# Side-chain changes in a minibinder against a CoA-binding domain-containing protein

Our target is a CoA-binding domain-containing protein.

Target sequence: MSYSDTFLKDILTRTRVIAVVGISTNPVRPSHYVSRFLHQRGYRIIPVNPAHVGQTLFGEEFRAGLSEIDVPVDMVDIFRRHDAVPSVVGAAMSHLPHLRTIWMQLGVQHAEAAAKAEAKGLDVVQDRCTKIEYERLLGAGVPLAEAIGG

Starting binder: QEPLTAEEEAAMRAVRDYTRKNWGDSDESRLSAEQKASFALILRIAERRGPSPAEMLYFLFNYVMQ

Co-folded model of the target and the binder:
């Protein structure tokens, strides 16, 4: 997949609320430290993992699933193996009416689920890391508020 | 800064290799007991060596994984 810098930058700068599906509580895992990076830059991170219901991370209670999120979500950031992707994308489209972006992390791609989301008007990014693209396009120490400068 | 032991270096390599192959898959139910021990050891290394646990974990993985 090839994505223009303008496309990725527009996604990152318009996004505020990210639901992170499959996020780990283990700080050495990418799903955890990528999400911490984004939270430190100013994004609201909603952790989604049924294994961790009852825990809190980045000021948010873990949700068991996307249907339990009661605020508008701009992006779903997926840290799940490819065979789980269709069900996550389906739930995102069913339960998140303000959603604009499905983001599949490094090593995560599913052409059919991506096509279905795109047919519904969503932007889809596959096989990319939100932290790596933020650092590359907006600057590694730059808070979101500064990056969007107006 | 105290050098890493051979065990610690092996754990760092094992975690790096696993993470490079499984970046987007956070399902830890498939980790072996040996892999879980490696993750625990690297967490202790990070806690010992970083300016704060969160910053050291971020820096350690970014450095080791690139």

Every structure and binding outcome here is a computed prediction, with no experimental measurement behind it.

## L to S at position 57

We begin in the binder's third helix with L to S at position 57, and predicted affinity rises. The leucine only grazes target P27 and V28, while the serine lies lightly against target Y33 and R36. A smaller residue may let the helix settle better, though such faint contacts hardly explain the gain. This variant becomes our reference, the best design so far, on which we build.

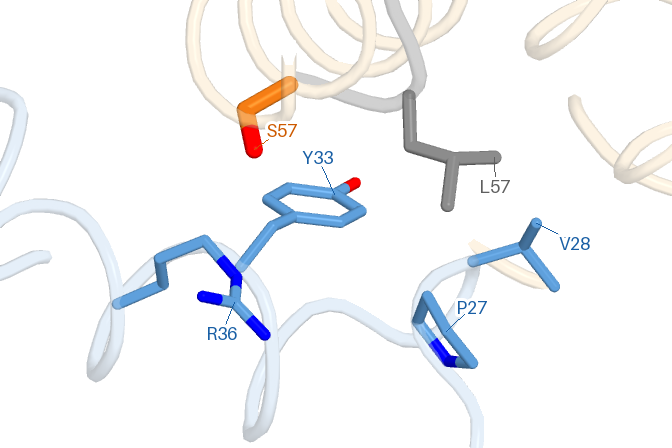
L to S at position 57, with the old side chain gray, the new one orange, and target P27, V28, Y33 and R36 blue. Dashes in these pictures mark polar contacts in a single prediction; the description keeps to bonds found in a majority of the models.

## E to R at position 28

In the binder's loop, E to R at position 28 makes binding far less likely, by the model. The glutamate hydrogen-bonds to target S24 and forms a salt bridge with target R29. With arginine, the binder cannot be placed reliably, plausibly because attraction to R29 turns into repulsion. We keep the glutamate.

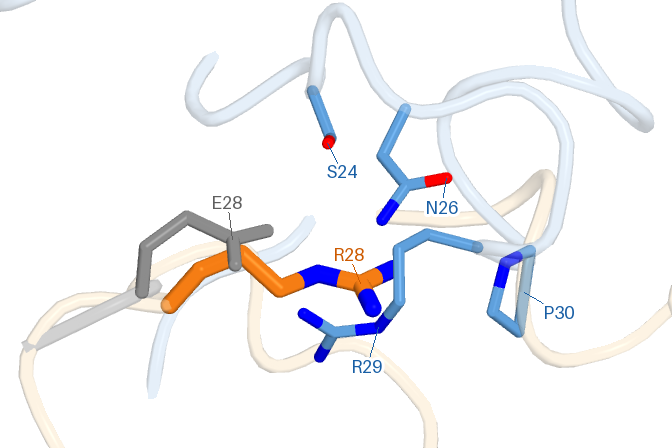
E to R at position 28, overlaid on the reference pose, with target S24, N26, R29 and P30.

## D to Y at position 25

Predicted affinity falls with D to Y at position 25, in the same loop. Both residues rest against target R81 and make a backbone hydrogen bond to target R29, so the contacts leave the drop unexplained. Perhaps negative charge is useful among these arginines. The aspartate stays.

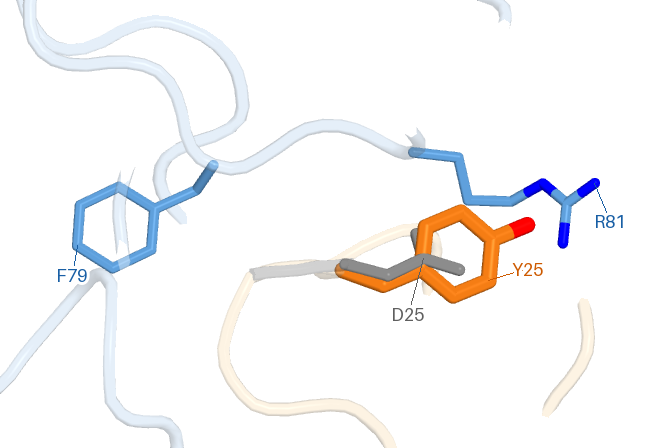
D to Y at position 25, beside target F79 and R81.

## M to I at position 65

Near the end of the third helix, M to I at position 65 leaves predicted affinity about the same. Methionine brushes target L106 and I132, and isoleucine brushes target Y33. Binder D25 also loses its packing against target R81, with no evident net cost. Position 65 looks peripheral, and the reference stands.

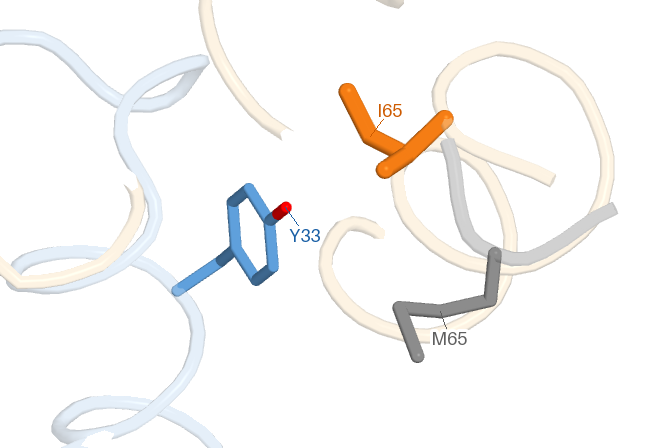
M to I at position 65, with the old binder overlaid on the new pose near target Y33.

## F to L at position 61

One turn back, F to L at position 61 is about as likely to bind as the reference, by the model. The ring lies against target Y33, K131 and I132, of which leucine keeps only K131. Meanwhile, binder S26 gains a backbone hydrogen bond with target F79, and binder I42 meets target V28, which may compensate. We retain phenylalanine.

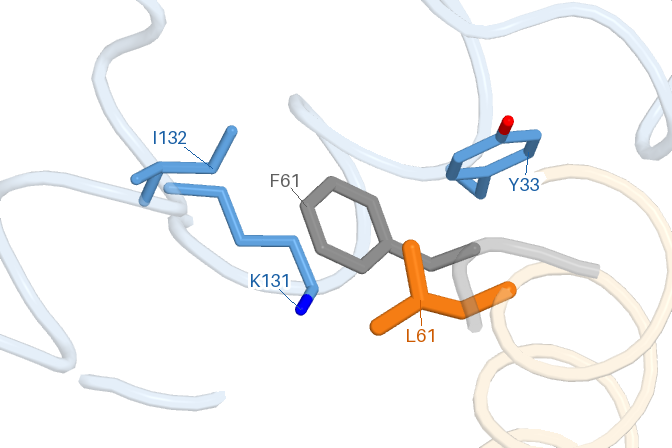
F to L at position 61, among target Y33, K131 and I132.

## T to L at position 19

Now to the first helix, where T to L at position 19 is predicted to destabilize the complex severely. Threonine sits against target P30, whereas the leucine variant finds no dependable binding arrangement. There may be too little room for the longer side chain. We set it aside.

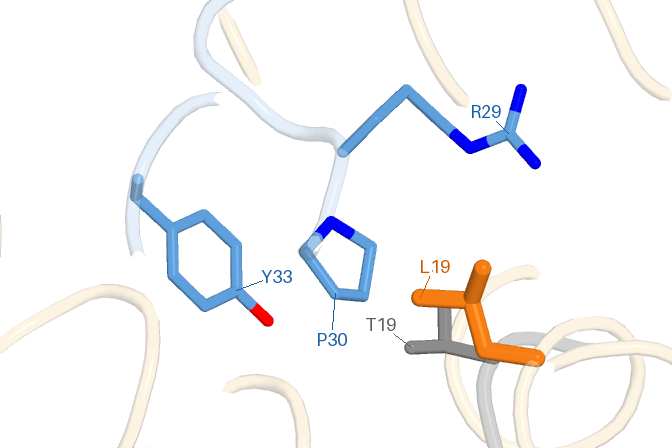
T to L at position 19, overlaid on the reference pose, with target R29, P30 and Y33.

## T to F at position 19

With T to F at position 19, predicted affinity falls sharply. Again, threonine's fit against target P30 gives way to an uncertain complex. Both replacements are larger and lack the hydroxyl, so size, polarity or both could matter. Threonine remains.

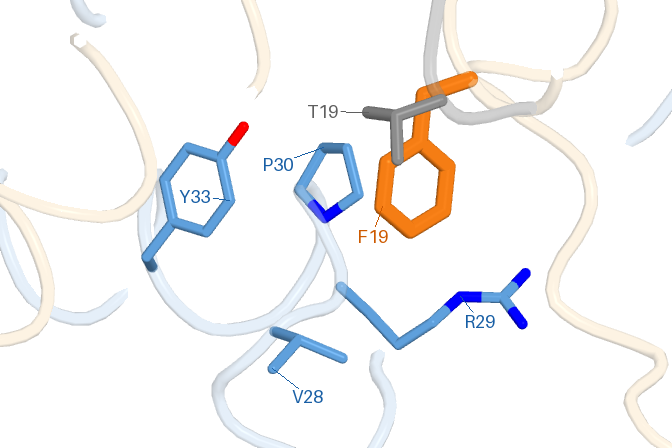
T to F at position 19, with target V28, R29, P30 and Y33.

## R to D at position 30

Back in the loop, R to D at position 30 is far less likely to bind, by the model. You might expect otherwise, since the arginine lies close to another positive charge, target R81. But it also packs against R81, and the aspartate variant has no convincing placement. Arginines can stack despite their charges, which may be what is lost here. We keep the arginine.

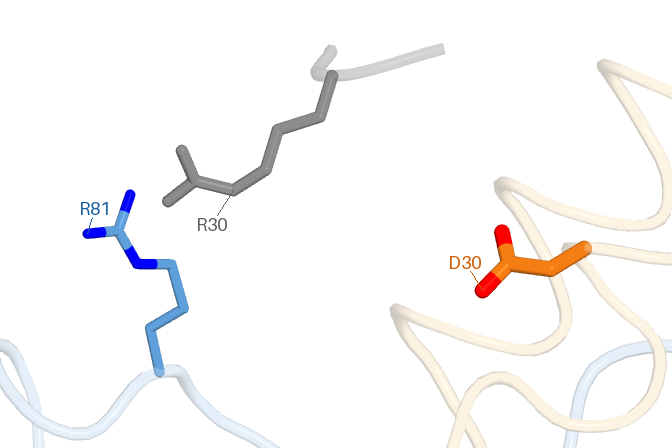
R to D at position 30, overlaid on the reference pose beside target R81.

## D to Q at position 25

The change D to Q at position 25 brings a steep fall in predicted affinity. Aspartate contacts target R81 and, through a backbone hydrogen bond, target R29; with glutamine, the structure is too uncertain to read. Like tyrosine, glutamine adds size and removes charge, suggesting that a short acid suits this spot. Why it fares worse than tyrosine is unclear. The reference holds.

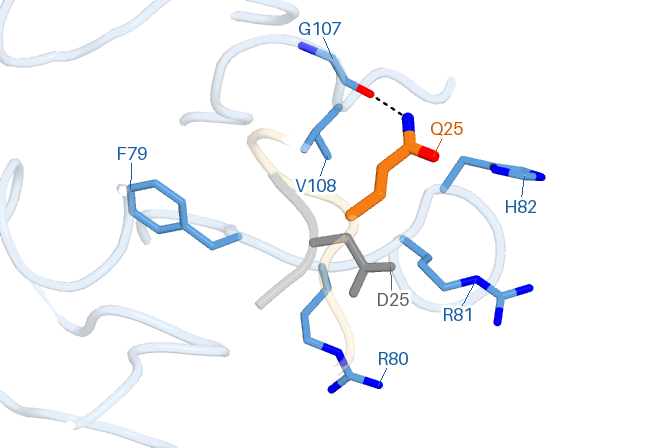
D to Q at position 25, with target F79, R80, R81, H82, G107 and V108.

## W to I at position 23

Also in the loop, W to I at position 23 is predicted to destabilize the complex. Tryptophan spans target P30, Y33, L106 and C129 and hydrogen-bonds to target Q105. Isoleucine reaches only L106, and binder G24 loses its backbone bond to that residue. New packing by binder I42, L60 and M65 apparently cannot replace the broad ring and its hydrogen-bond donor. Tryptophan stays.

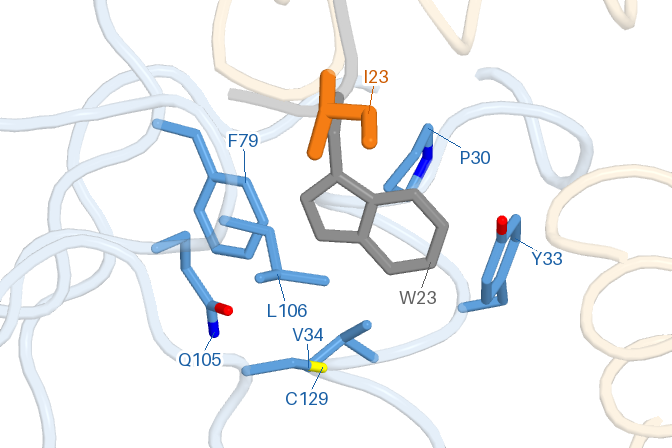
W to I at position 23, among target P30, Y33, V34, F79, Q105, L106 and C129.

## Y to E at position 58

On the third helix, we make Y to E at position 58, and predicted affinity rises sharply. Tyrosine has no consistent partner, but glutamate forms a salt bridge with target K131. That pairing seems to outweigh the nearby negative charge of target E135. Binder E28 also gains packing against target R29. This variant is the new reference.

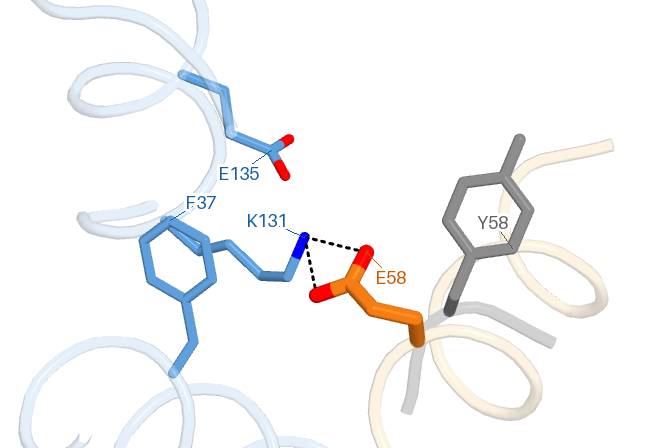
Y to E at position 58, with target F37, K131 and E135.

## S to G at position 57

Next door, S to G at position 57 makes little difference to predicted affinity. Serine now rests against target Y33, which glycine scarcely reaches, while binder M65 gains contact with target I132. Together with the leucine result, this suggests that smallness matters more than the hydroxyl. We continue with serine.

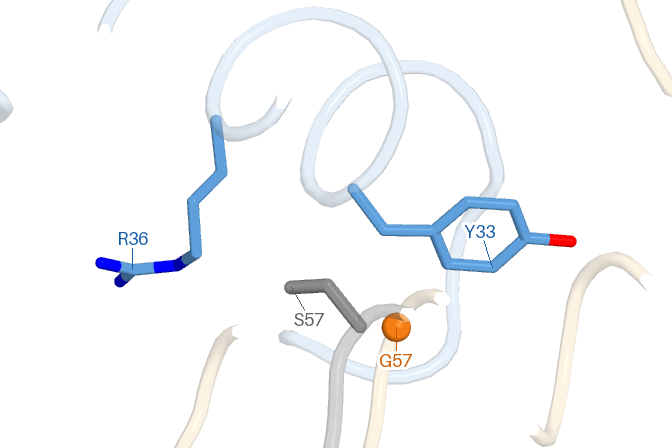
S to G at position 57, near target Y33 and R36.

## I to V at position 42

In the second helix, I to V at position 42 is more likely to bind, by the model. Isoleucine makes no persistent contact in the reference, and valine only skims target V28. Trimming one carbon may ease the local fit, but the contacts do not establish a cause. We carry valine forward in the reference.

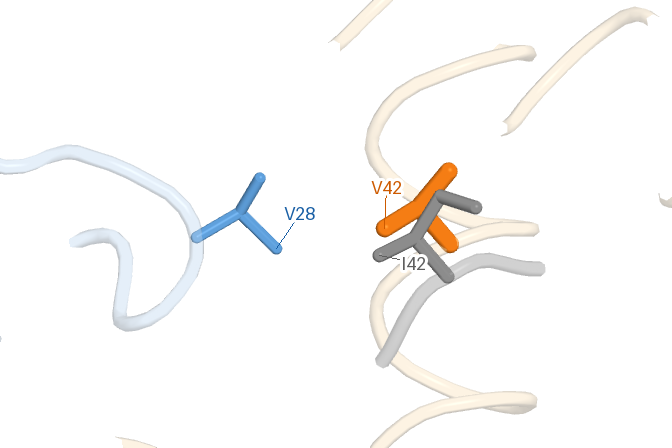
I to V at position 42, beside target V28.

## Y to R at position 18

Returning to the first helix, Y to R at position 18 lowers predicted affinity. Tyrosine lies against target R29, whereas arginine brings a like charge close to it. Binder T19 and N22 both lose their hydrogen bonds to R29, so repulsion may be disturbing the whole cluster. We keep tyrosine.

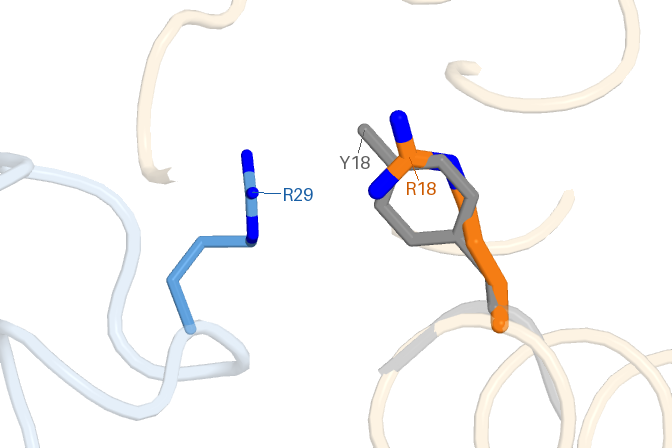
Y to R at position 18, beside target R29.

## E to R at position 28, on the current reference

Made on this reference, E to R at position 28 is predicted to destabilize the complex, though less drastically than before. Here glutamate hydrogen-bonds to target S24 without the earlier salt bridge. Arginine gives up that bond and merely grazes target N26, and its charge is probably unwelcome near target R29. The change is dropped.

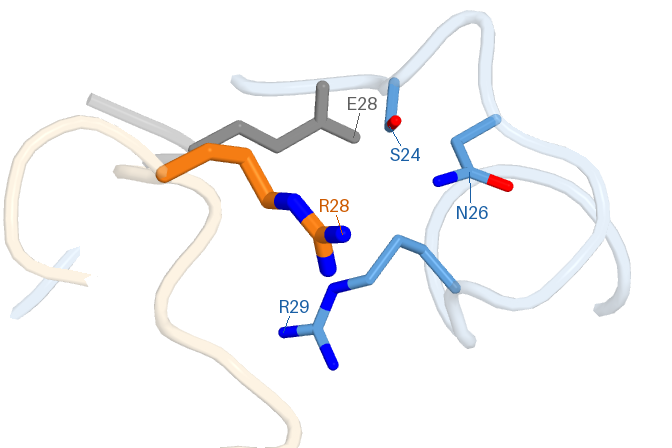
E to R at position 28, with target S24, N26 and R29.

## E to L at position 28

Predicted affinity holds roughly level with E to L at position 28. Leucine trades the hydrogen bond to target S24 for packing against target R29. Binder W23 also loses contact with target V34, and binder S26 its bond to target S31. An acid thus seems dispensable here, which points to arginine's positive charge or length as its problem. The reference is unchanged.

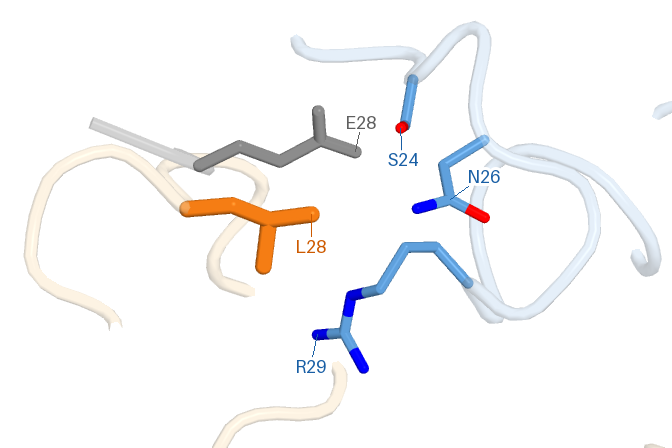
E to L at position 28, with target S24, N26 and R29.

## What this target wants from a binder

The best design overall combines L to S at position 57, Y to E at position 58 and I to V at position 42. By the model, it is far more likely to bind than the start.

Final binder: QEPLTAEEEAAMRAVRDYTRKNWGDSDESRLSAEQKASFALVLRIAERRGPSPAEMSEFLFNYVMQ

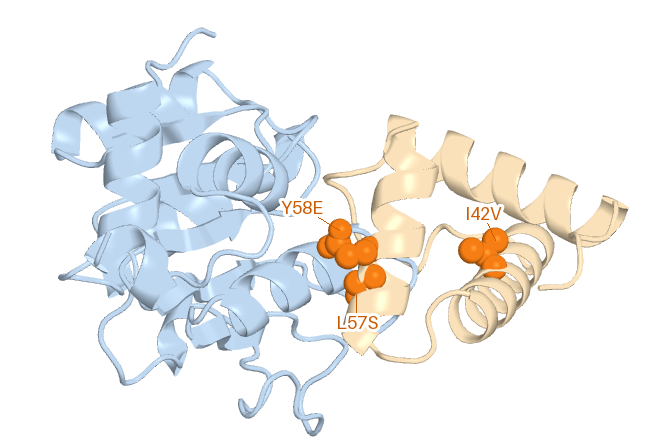
The whole final complex, with the target pale blue, the binder pale orange, and side chains that differ from the start as orange spheres.

The predictions favor preserving the binder's loop: a broad aromatic at 23 against target P30, L106 and C129, a short acid at 25, and arginine over aspartate at 30, beside target R81. Binder G24 and S26 add hydrogen bonds, although no variant tests them. Around target R29 and P30, the preference is for tyrosine at binder position 18 and a small, polar threonine at 19.

Along the other helices, the predictions favor a small residue at 57, valine over isoleucine at 42, and especially an acid at 58 to meet target K131. Hydrophobic binder residues F39, L43 and L60 cover target V28, while positions 61 and 65 tolerate the hydrophobic swaps tried.

What the predictions discourage is bulk at 19 or 25, shrinking W23, and arginine at 18 or 28, near target R29. And as position 30 shows, check what a residue packs against before reversing its charge.